Student: The binder covers a patch of strands and adjoining loops on a bacterial 2,3,4,5-tetrahydropyridine-2,6-dicarboxylate N-succinyltransferase.

The target is: MVREDFNKAGFRYVPNAVIRKSAFVAKNAVVMPSFINIGAYVDEGTMVDTWATVGSCAQIGKNVHLSGGVGIGGVLEPLQASPTIIEDNCFIGARSEIVEGVIVEQNSVISMGVYMVKVRGYMIEKKMR

The starting antibody Fv is: VH: EVQLVESGGGLVQPGGSLRLSCAASGFPDDSYSIHWVRQAPGKGLEWIGEIIVSKGLTNVHEKFKDRFTISVDKAKNSAYLQMNSLRAEDTAVYYCTREDLNDVENFGLDVWGQGTLVTVSS VL: DIQLTQSPSSLSASVGDRVTITCRASESVSINGIQLLQWYQQKPGKAPKLLIYAASILESGVPSRFSGSGSGTDFTLTISSLQPEDFATYYCQQALSYITFGQGTKLEIK

Predicted starting complex, target first:
Amino acid sequence: MVREDFNKAGFRYVPNAVIRKSAFVAKNAVVMPSFINIGAYVDEGTMVDTWATVGSCAQIGKNVHLSGGVGIGGVLEPLQASPTIIEDNCFIGARSEIVEGVIVEQNSVISMGVYMVKVRGYMIEKKMR
Amino acid sequence: EVQLVESGGGLVQPGGSLRLSCAASGFPDDSYSIHWVRQAPGKGLEWIGEIIVSKGLTNVHEKFKDRFTISVDKAKNSAYLQMNSLRAEDTAVYYCTREDLNDVENFGLDVWGQGTLVTVSS
Amino acid sequence: DIQLTQSPSSLSASVGDRVTITCRASESVSINGIQLLQWYQQKPGKAPKLLIYAASILESGVPSRFSGSGSGTDFTLTISSLQPEDFATYYCQQALSYITFGQGTKLEIK
């Protein structure tokens, strides 16, 4: 089920973006053709750029830039105890993958083509080929 | 050819200190981590910790944090394991080994040194 | 720490036999669909050699008679037709929560 009440929400929408009905997108956000899944939260001023995917229940802070092709991990398949969180003012470089349950701390800049995963008690960035 | 070579092992008395070196050669970039793994005589493998070479970021198992430190000298392409307050149970062959950070699916240790023997005995 | 228990602790087999070694983790070693479970071979006096990563992916240069399977907590290493050079100790290893190794399985060839 997709949302159809975009004109009332105070965010900018471009045709072909898919926003699931239970997802929240705050005012002054910009949503390019992309996918925002069930239970996701996208805060004020955030840019969800072309072909980005915001996974289920992921929490995206204020003034975040999710560059083209970025994947933000979800929590519904399989079920996860911890949502993926992108804190305020982060820039996520194109085609990077932020794995389920990762927390990207405020004011972070993540390079293009990075696979960010929490293993062994800390965040590891693997480079995609 | 990528290679890792350990050195610095030897005989040391309990309470002593020893620094092991791991010389890396033939690696195309600095997108890897160096791990230290030890093996007591006749026993299995035990992970000590790691260092991400490009950032100098370390992760040492809680068991060793108060006595063992891992560092890197990028100019010499070498990693180090500083071992302090050594005990008899630290007697083992110490290996350095690589994790390649250019492969998103491979979290394995794919390049190993030959090992260096540390004997802690009075 | 995630405990890895291998079975059996040792076994003897003949050249040509199919050998199966299991590894059980005390908790899941999966993240984002990737099994952080590796298999190593170690011959006496030598460093371990990576055989399999991500539970089932064969490391370059490893003979195709080696295979791995499993997910979550239960994993298997299989040697389809045992060769004389396969005499070694085999370890499973997880990389999700620190790094831990199984206790090892010693394979002796009759």
């Amino acid at each position: 089920m997709v949302r159809e009440d975009f004109n009332k929400a105070g965010f900018r929408y471009v045709p072909n973006a898919v926003i699931r009905k239970s997802a929240f997108v705050a005012k002054n956000a910009v949503v390019m053709p992309s996918f925002i899944n069930i239970g996701a939260y996208v805060d004020e001023g955030t840019m969800v750029d072309t072909w980005a995917t915001v996974g289920s229940c992921a929490q995206i802070g204020k003034n975040v830039h999710l560059s083209g092709g970025v994947g933000i991990g979800g929590v519904l398949e399989p079920l996860q105890a911890s949502p993926t969180i992108i804190e305020d003012n982060c820039f996520i470089g194109a085609r990077s993958e932020i794995v389920e349950g990762v927390i990207v701390e405020q004011n972070s800049v993540i390079s293009m083509g990075v696979y960010m995963v929490k293993v062994r008690g800390y965040m590891i960035e693997k480079k995609m080929r | 050819e990528v290679q890792l070579v350990e050195s610095g092992g030897g005989l040391v008395q309990p309470g002593g200190s020893l620094r092991l070196s791991c010389a890396a050669s033939g690696f195309p970039d600095d997108s890897y981590s160096i791990h230290w793994v030890r093996q007591a005589p006749g026993k299995g493998l035990e992970w000590i910790g790691e260092i991400i070479v490009s950032k100098g970021l370390t992760n040492v198992h809680e068991k060793f944090k108060d006595r063992f430190t891992i560092s890197v000298d990028k100019a010499k392409n070498s990693a180090y394991l500083q071992m302090n307050s050594l005990r008899a149970e630290d007697t083992a062959v110490y290996y350095c080994t690589r994790e390649d950070l250019n492969d998103v699916e491979n979290f394995g240790l794919d390049v190993w040194g030959q090992g260096t023997l540390v004997t802690v005995s009075s | 720490d995630i405990q890895l228990t291998q079975s059996p602790s040792s076994l003897s087999a003949s050249v040509g036999d199919r050998v199966t070694i299991t590894c059980r983790a005390s908790e899941s070693v999966s993240i984002n669909g990737i099994q952080l479970l590796q298999w190593y071979q170690q011959k006496p006096g030598k460093a371990p050699k990576l055989l399999i990563y991500a539970a089932s992916i064969l490391e370059s240069g490893v003979p195709s008679r080696f295979s791995g399977s499993g997910s979550g907590t239960d994993f298997t290493l299989t040697i389809s037709s045992l060769q004389p050079e396969d005499f070694a100790t085999y370890y499973c290893q997880q990389a999700l929560s620190y790094i831990t190794f199984g206790q090892g399985t010693k394979l002796e060839i009759k």

How should I read the comparisons?

Tutor: The structures are modeled, so every effect on binding is a prediction, not a measurement. H: and L: mark the binder's heavy and light chains, each numbered sequentially; target residues have no prefix. The template is the best design so far.

Student: Rank H:L57->Y, L:I31->L and L:L36->Q, together, against the starting template.

Tutor: The template is predicted to bind more strongly, and stays. H:L57 rests on Y122, L:I31 on V99 and V117, and L:L36 on V119. Disturbing these nonpolar fits may hurt, but the variant cannot be placed reliably, so its contacts are unknown.

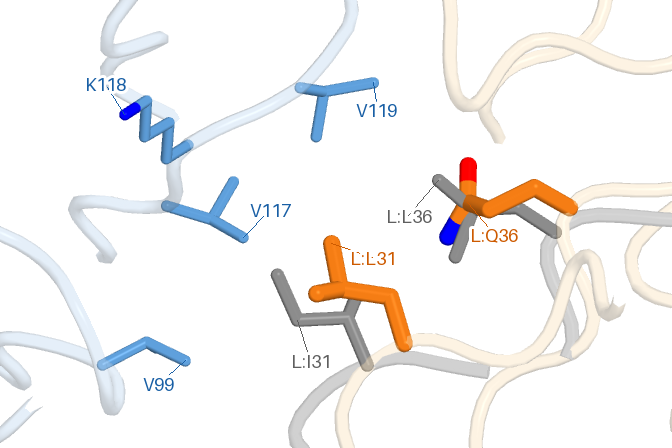
L:I31->L and L:L36->Q are shown near V99, V117, K118 and V119, with old side chains gray, new ones orange and target residues blue. Here and below, any dashes link polar atoms that lie close in one sampled model; some don't hold up in repeat predictions, and the text doesn't count them.

Student: Would a variant with H:I52->Y, L:I34->Y and L:A95->Q be preferred over the template?

Tutor: No, the template is expected to bind far better. H:I52 lies against Y122, L:I34 against Y115, and the L:A95 backbone hydrogen-bonds to R120. All the replacements are larger, so crowding is plausible, though there is no dependable pose to confirm it.

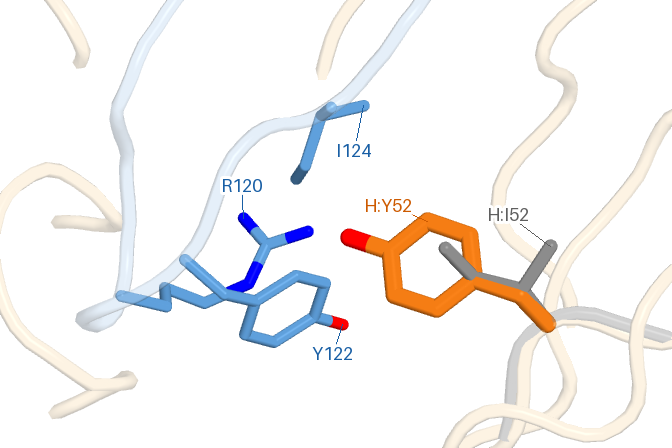
H:I52->Y is shown near R120, Y122 and I124, with the variant laid onto the template's pose.

Student: Do H:E50->R, H:L101->K and H:D103->Y reduce affinity?

Tutor: Yes, predicted affinity falls sharply. H:E50 forms a salt bridge with R120 and a hydrogen bond with Y122, H:L101 pairs backbones with K127, and H:D103 only grazes the target. The variant's placement is uncertain. Arginine facing R120 could turn attraction into repulsion, but this round does not isolate that edit.

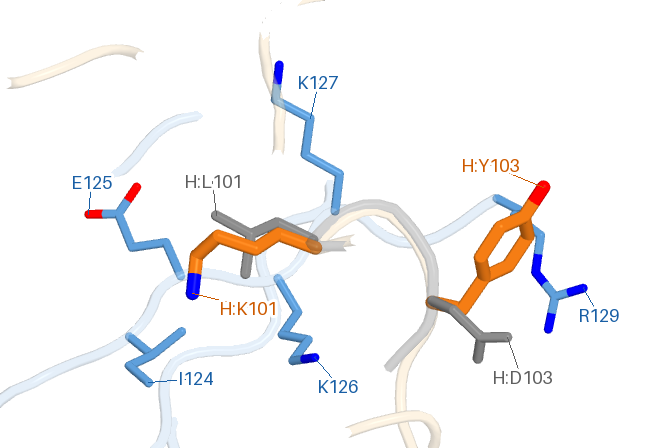
H:L101->K and H:D103->Y are overlaid on the template's pose near I124, K126, K127 and R129.

Student: Where does H:D100->A stand relative to the template?

Tutor: Level in predicted binding, so it is not kept. This position hydrogen-bonds to K126 through its backbone, which alanine does too. The acidic side chain seems dispensable.

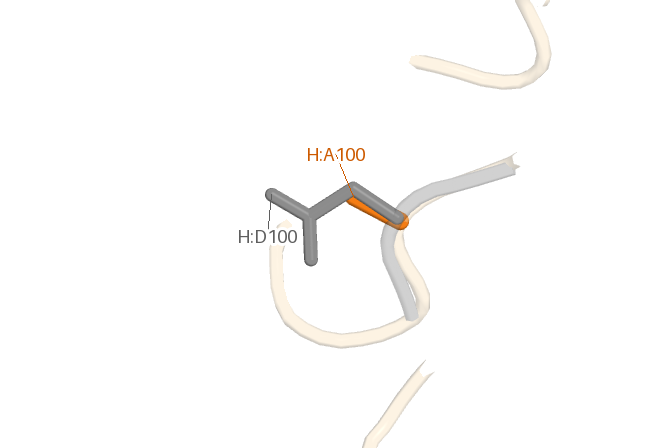
H:D100->A is shown with no target residue close enough to draw.

Student: Which binds more strongly, H:L101->F or the template?

Tutor: The variant appears stronger in the model and becomes the template. Phenylalanine keeps this CDR-H3 position's backbone bond with K127 and adds packing against I124, probably because its broad ring reaches more nonpolar surface. Elsewhere, H:D29 gains a salt bridge with K127, while H:E99 and H:D100 lose their bonds to K126.

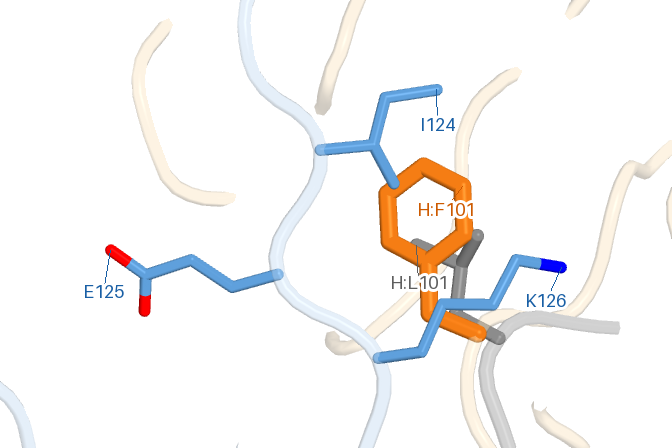
H:L101->F is shown beside I124, E125 and K126.

Student: Would H:N59->H, H:E99->D and L:L96->W together be preferable?

Tutor: No, the template's predicted binding is far better. All the original residues hold R120: H:N59 and the L:L96 backbone hydrogen-bond to its backbone, and H:E99 pairs with its charge. A shorter acid and bulkier neighbors might spoil that arrangement, but no trustworthy pose emerges to show how.

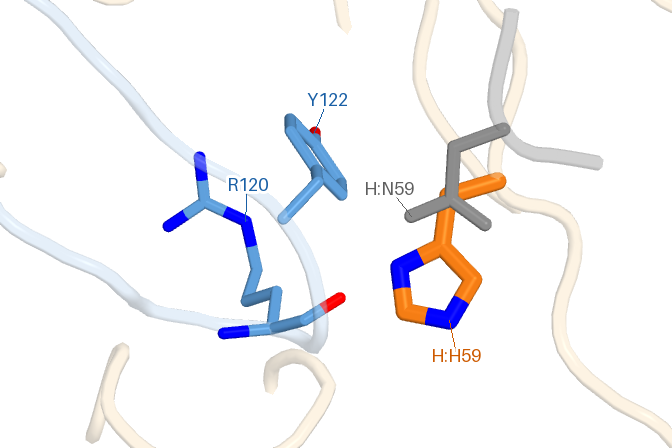
H:N59->H is shown beside R120 and Y122.

Student: Does L:S97->G reduce affinity?

Tutor: No, it greatly raises predicted affinity and is carried forward. Serine and glycine alike only brush R120 from CDR-L3, so direct contacts do not explain the gain. Elsewhere, H:F101 now presses on K126 and H:F107 on I124. Glycine's backbone freedom may let the loops settle more closely.

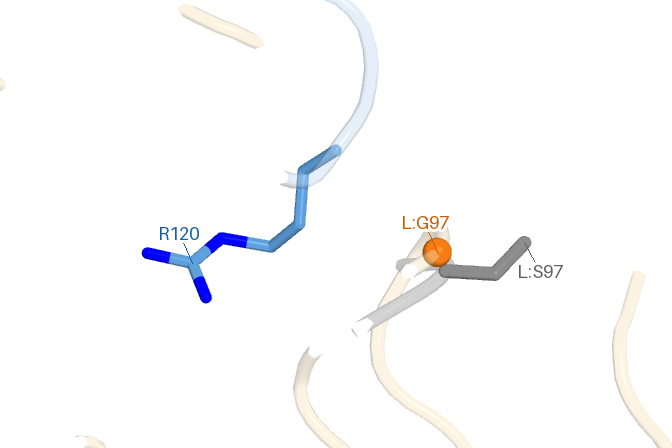
L:S97->G is shown near R120.

Student: Where does a variant with H:N102->Q, L:N32->H and L:I99->D stand?

Tutor: Far behind the template, by prediction. H:Q102 trades a backbone bond to R129 for packing on K127. L:H32 contacts V99, E100 and Y115 but loses the hydrogen bond to Y115. L:D99 replaces packing on R120 with a salt bridge, and further bridges appear elsewhere. Burying a charge may cost more than its pairing returns, though any of these edits could be responsible.

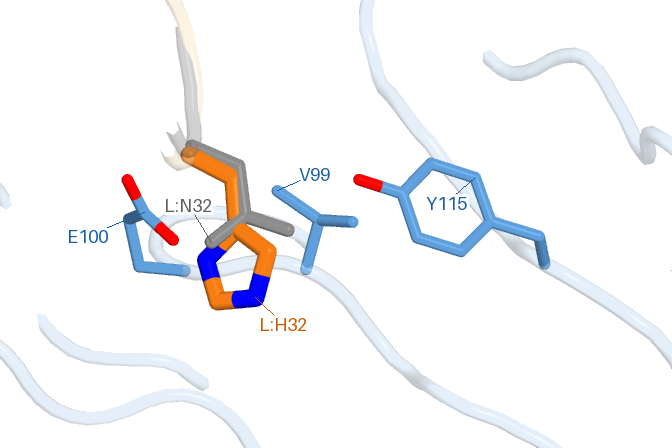
L:N32->H is shown among V99, E100 and Y115.

Student: Rank the combination of H:L57->K, H:V104->Q and L:N32->D against the template.

Tutor: The variant is predicted to be stronger, and all its edits enter the template. H:K57 still lies on Y122 and adds a hydrogen bond to the M123 backbone. H:Q104 keeps Y115 and M128, gives up packing on K126, and bonds to the R129 backbone. Such long side chains can pack with their stems and bond with their tips.

L:D32 retains V99 and the Y115 hydrogen bond, but loses a backbone bond to E100 and sits near the like-charged E97. Meanwhile H:E99 and H:D100 regain K126, and H:I52 reaches I124. The credit belongs to the set.

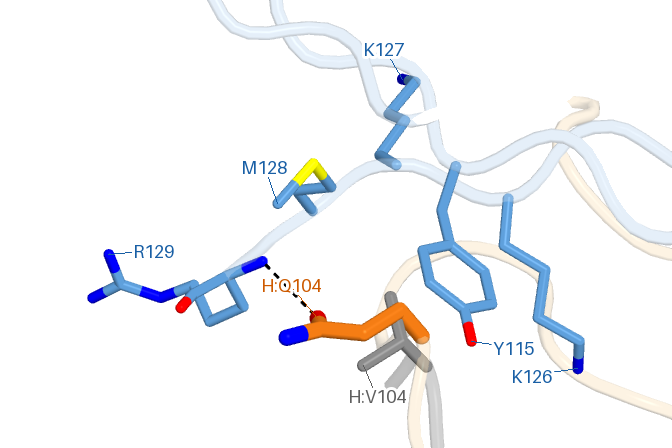
H:V104->Q is shown with Y115, K126, K127, M128 and R129.

Student: Would L:I34->L be preferred over the template?

Tutor: No, neither is expected to bind better, and isoleucine stays. Leucine, branched differently, only skims Y115 where isoleucine sits against it, suggesting that this CDR-L1 contact can loosen at little cost.

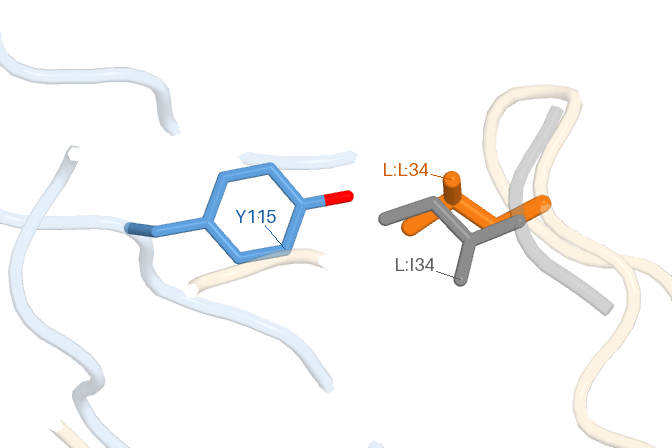
L:I34->L is shown beside Y115.

Student: Do H:S31->Q, H:Q104->H and L:D32->N reduce affinity?

Tutor: No, computed affinity is about the same, so the template stands. H:Q31 loses serine's hydrogen bond to K127. H:H104 keeps glutamine's contacts, adding packing on R129 and a backbone pairing with K127. L:N32 removes the charge near E97 and still bonds to Y115. Elsewhere, H:D103 bridges to R129, while H:I52 leaves I124 and H:K57 loses M123. Gains and losses may cancel.

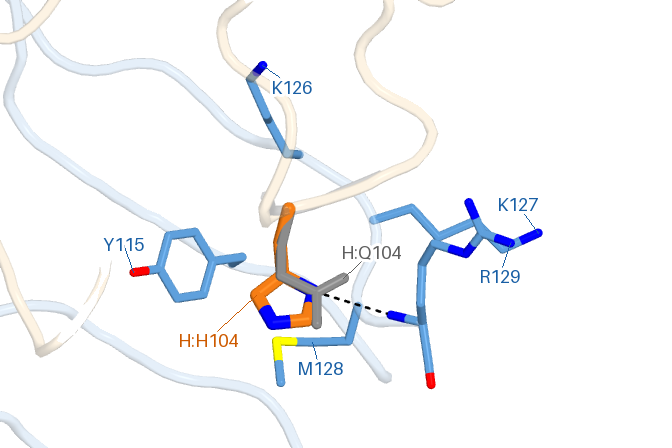
H:Q104->H is shown with Y115, K126, K127, M128 and R129.

Student: Where does H:D103->W stand against the template?

Tutor: Level in the predictions, and it is left out. Aspartate hardly meets K126 and K127, whereas tryptophan leans on R129, and H:N102 gains a hydrogen bond to K127. Contact with the end of the target chain may be too peripheral to matter.

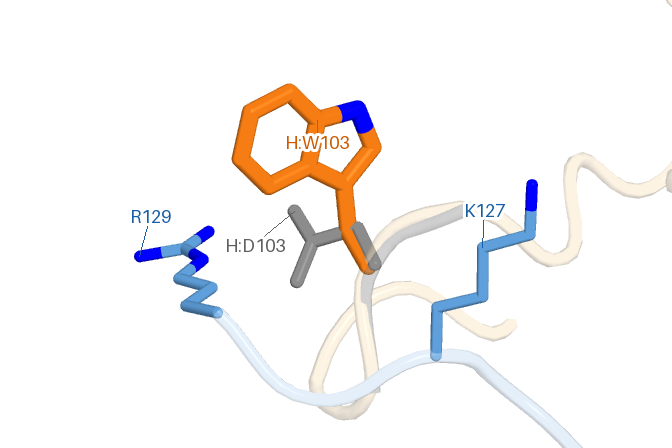
H:D103->W is shown near K127 and R129.

Student: Which is stronger, H:H35->L or the template?

Tutor: Neither; they look equivalent in the model, so histidine remains. It makes only glancing contact with R120, and leucine makes no lasting target contact, so there is probably little to lose. H:D103 gains a bridge to R129 while H:I52 slips off I124.

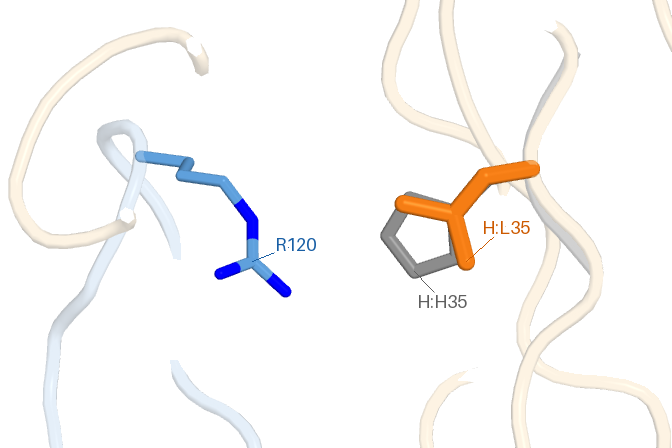
H:H35->L is shown near R120.

Student: Would H:N106->Y be preferred for engaging the target?

Tutor: No, predicted binding is about equal, and the template is unchanged. Both residues hydrogen-bond to K126 through the backbone, which may explain the tolerance. H:D103 picks up bonds to K127 and R129 without evident benefit.

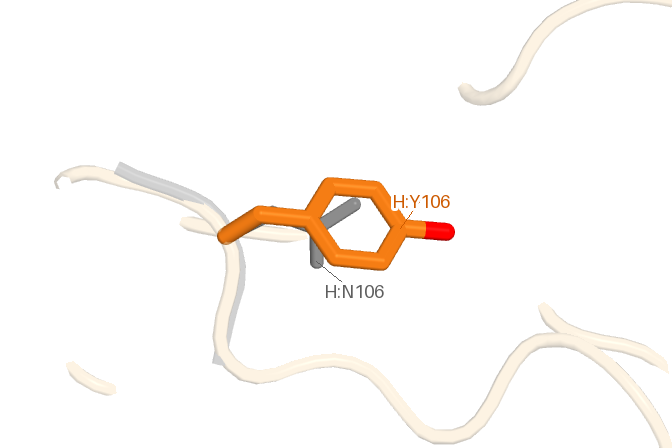
H:N106->Y is shown with no target residue near enough to draw.

Student: Which design is best overall?

Tutor: The one carrying H:L57->K, H:L101->F, H:V104->Q, L:N32->D and L:S97->G. It is predicted to bind far better than the start, with a confidently modeled interface.

Its sequence is: VH: EVQLVESGGGLVQPGGSLRLSCAASGFPDDSYSIHWVRQAPGKGLEWIGEIIVSKGKTNVHEKFKDRFTISVDKAKNSAYLQMNSLRAEDTAVYYCTREDFNDQENFGLDVWGQGTLVTVSS VL: DIQLTQSPSSLSASVGDRVTITCRASESVSIDGIQLLQWYQQKPGKAPKLLIYAASILESGVPSRFSGSGSGTDFTLTISSLQPEDFATYYCQQALGYITFGQGTKLEIK

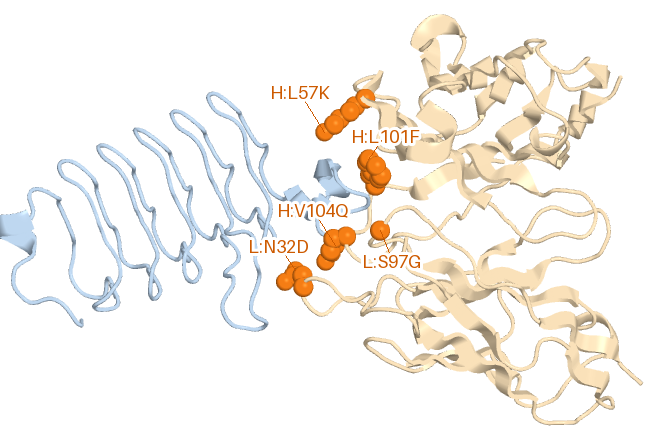
The whole final complex is shown with the target pale blue, the binder pale orange and side chains that differ from the start as orange spheres.

Student: What does this target want from a binder?

Tutor: The predictions favor enclosing R120, with acids at H:E50 and H:E99, packing from H:W47, L:Y98 and L:I99, and hydrogen bonds from H:N59 and the backbones of L:A95 and L:L96. Nearby, H:I52 covers Y122, H:K55 pairs with E125, and L:I31 covers V99 and V117.

They also favor aromatic rings at H:F101 and H:F107 over I124 and K126, and glycine at L:G97; of these, H:F101 and L:G97 have support from single edits. Long, polar-tipped H:K57 and H:Q104 are favored as a group with L:D32, which hydrogen-bonds to Y115.

Extra bulk at H:D103 or H:N106 brings no predicted gain. The combined edits suggest avoiding charge reversal at H:E50, a new charge at L:I99, and bulky replacements around R120 and Y122.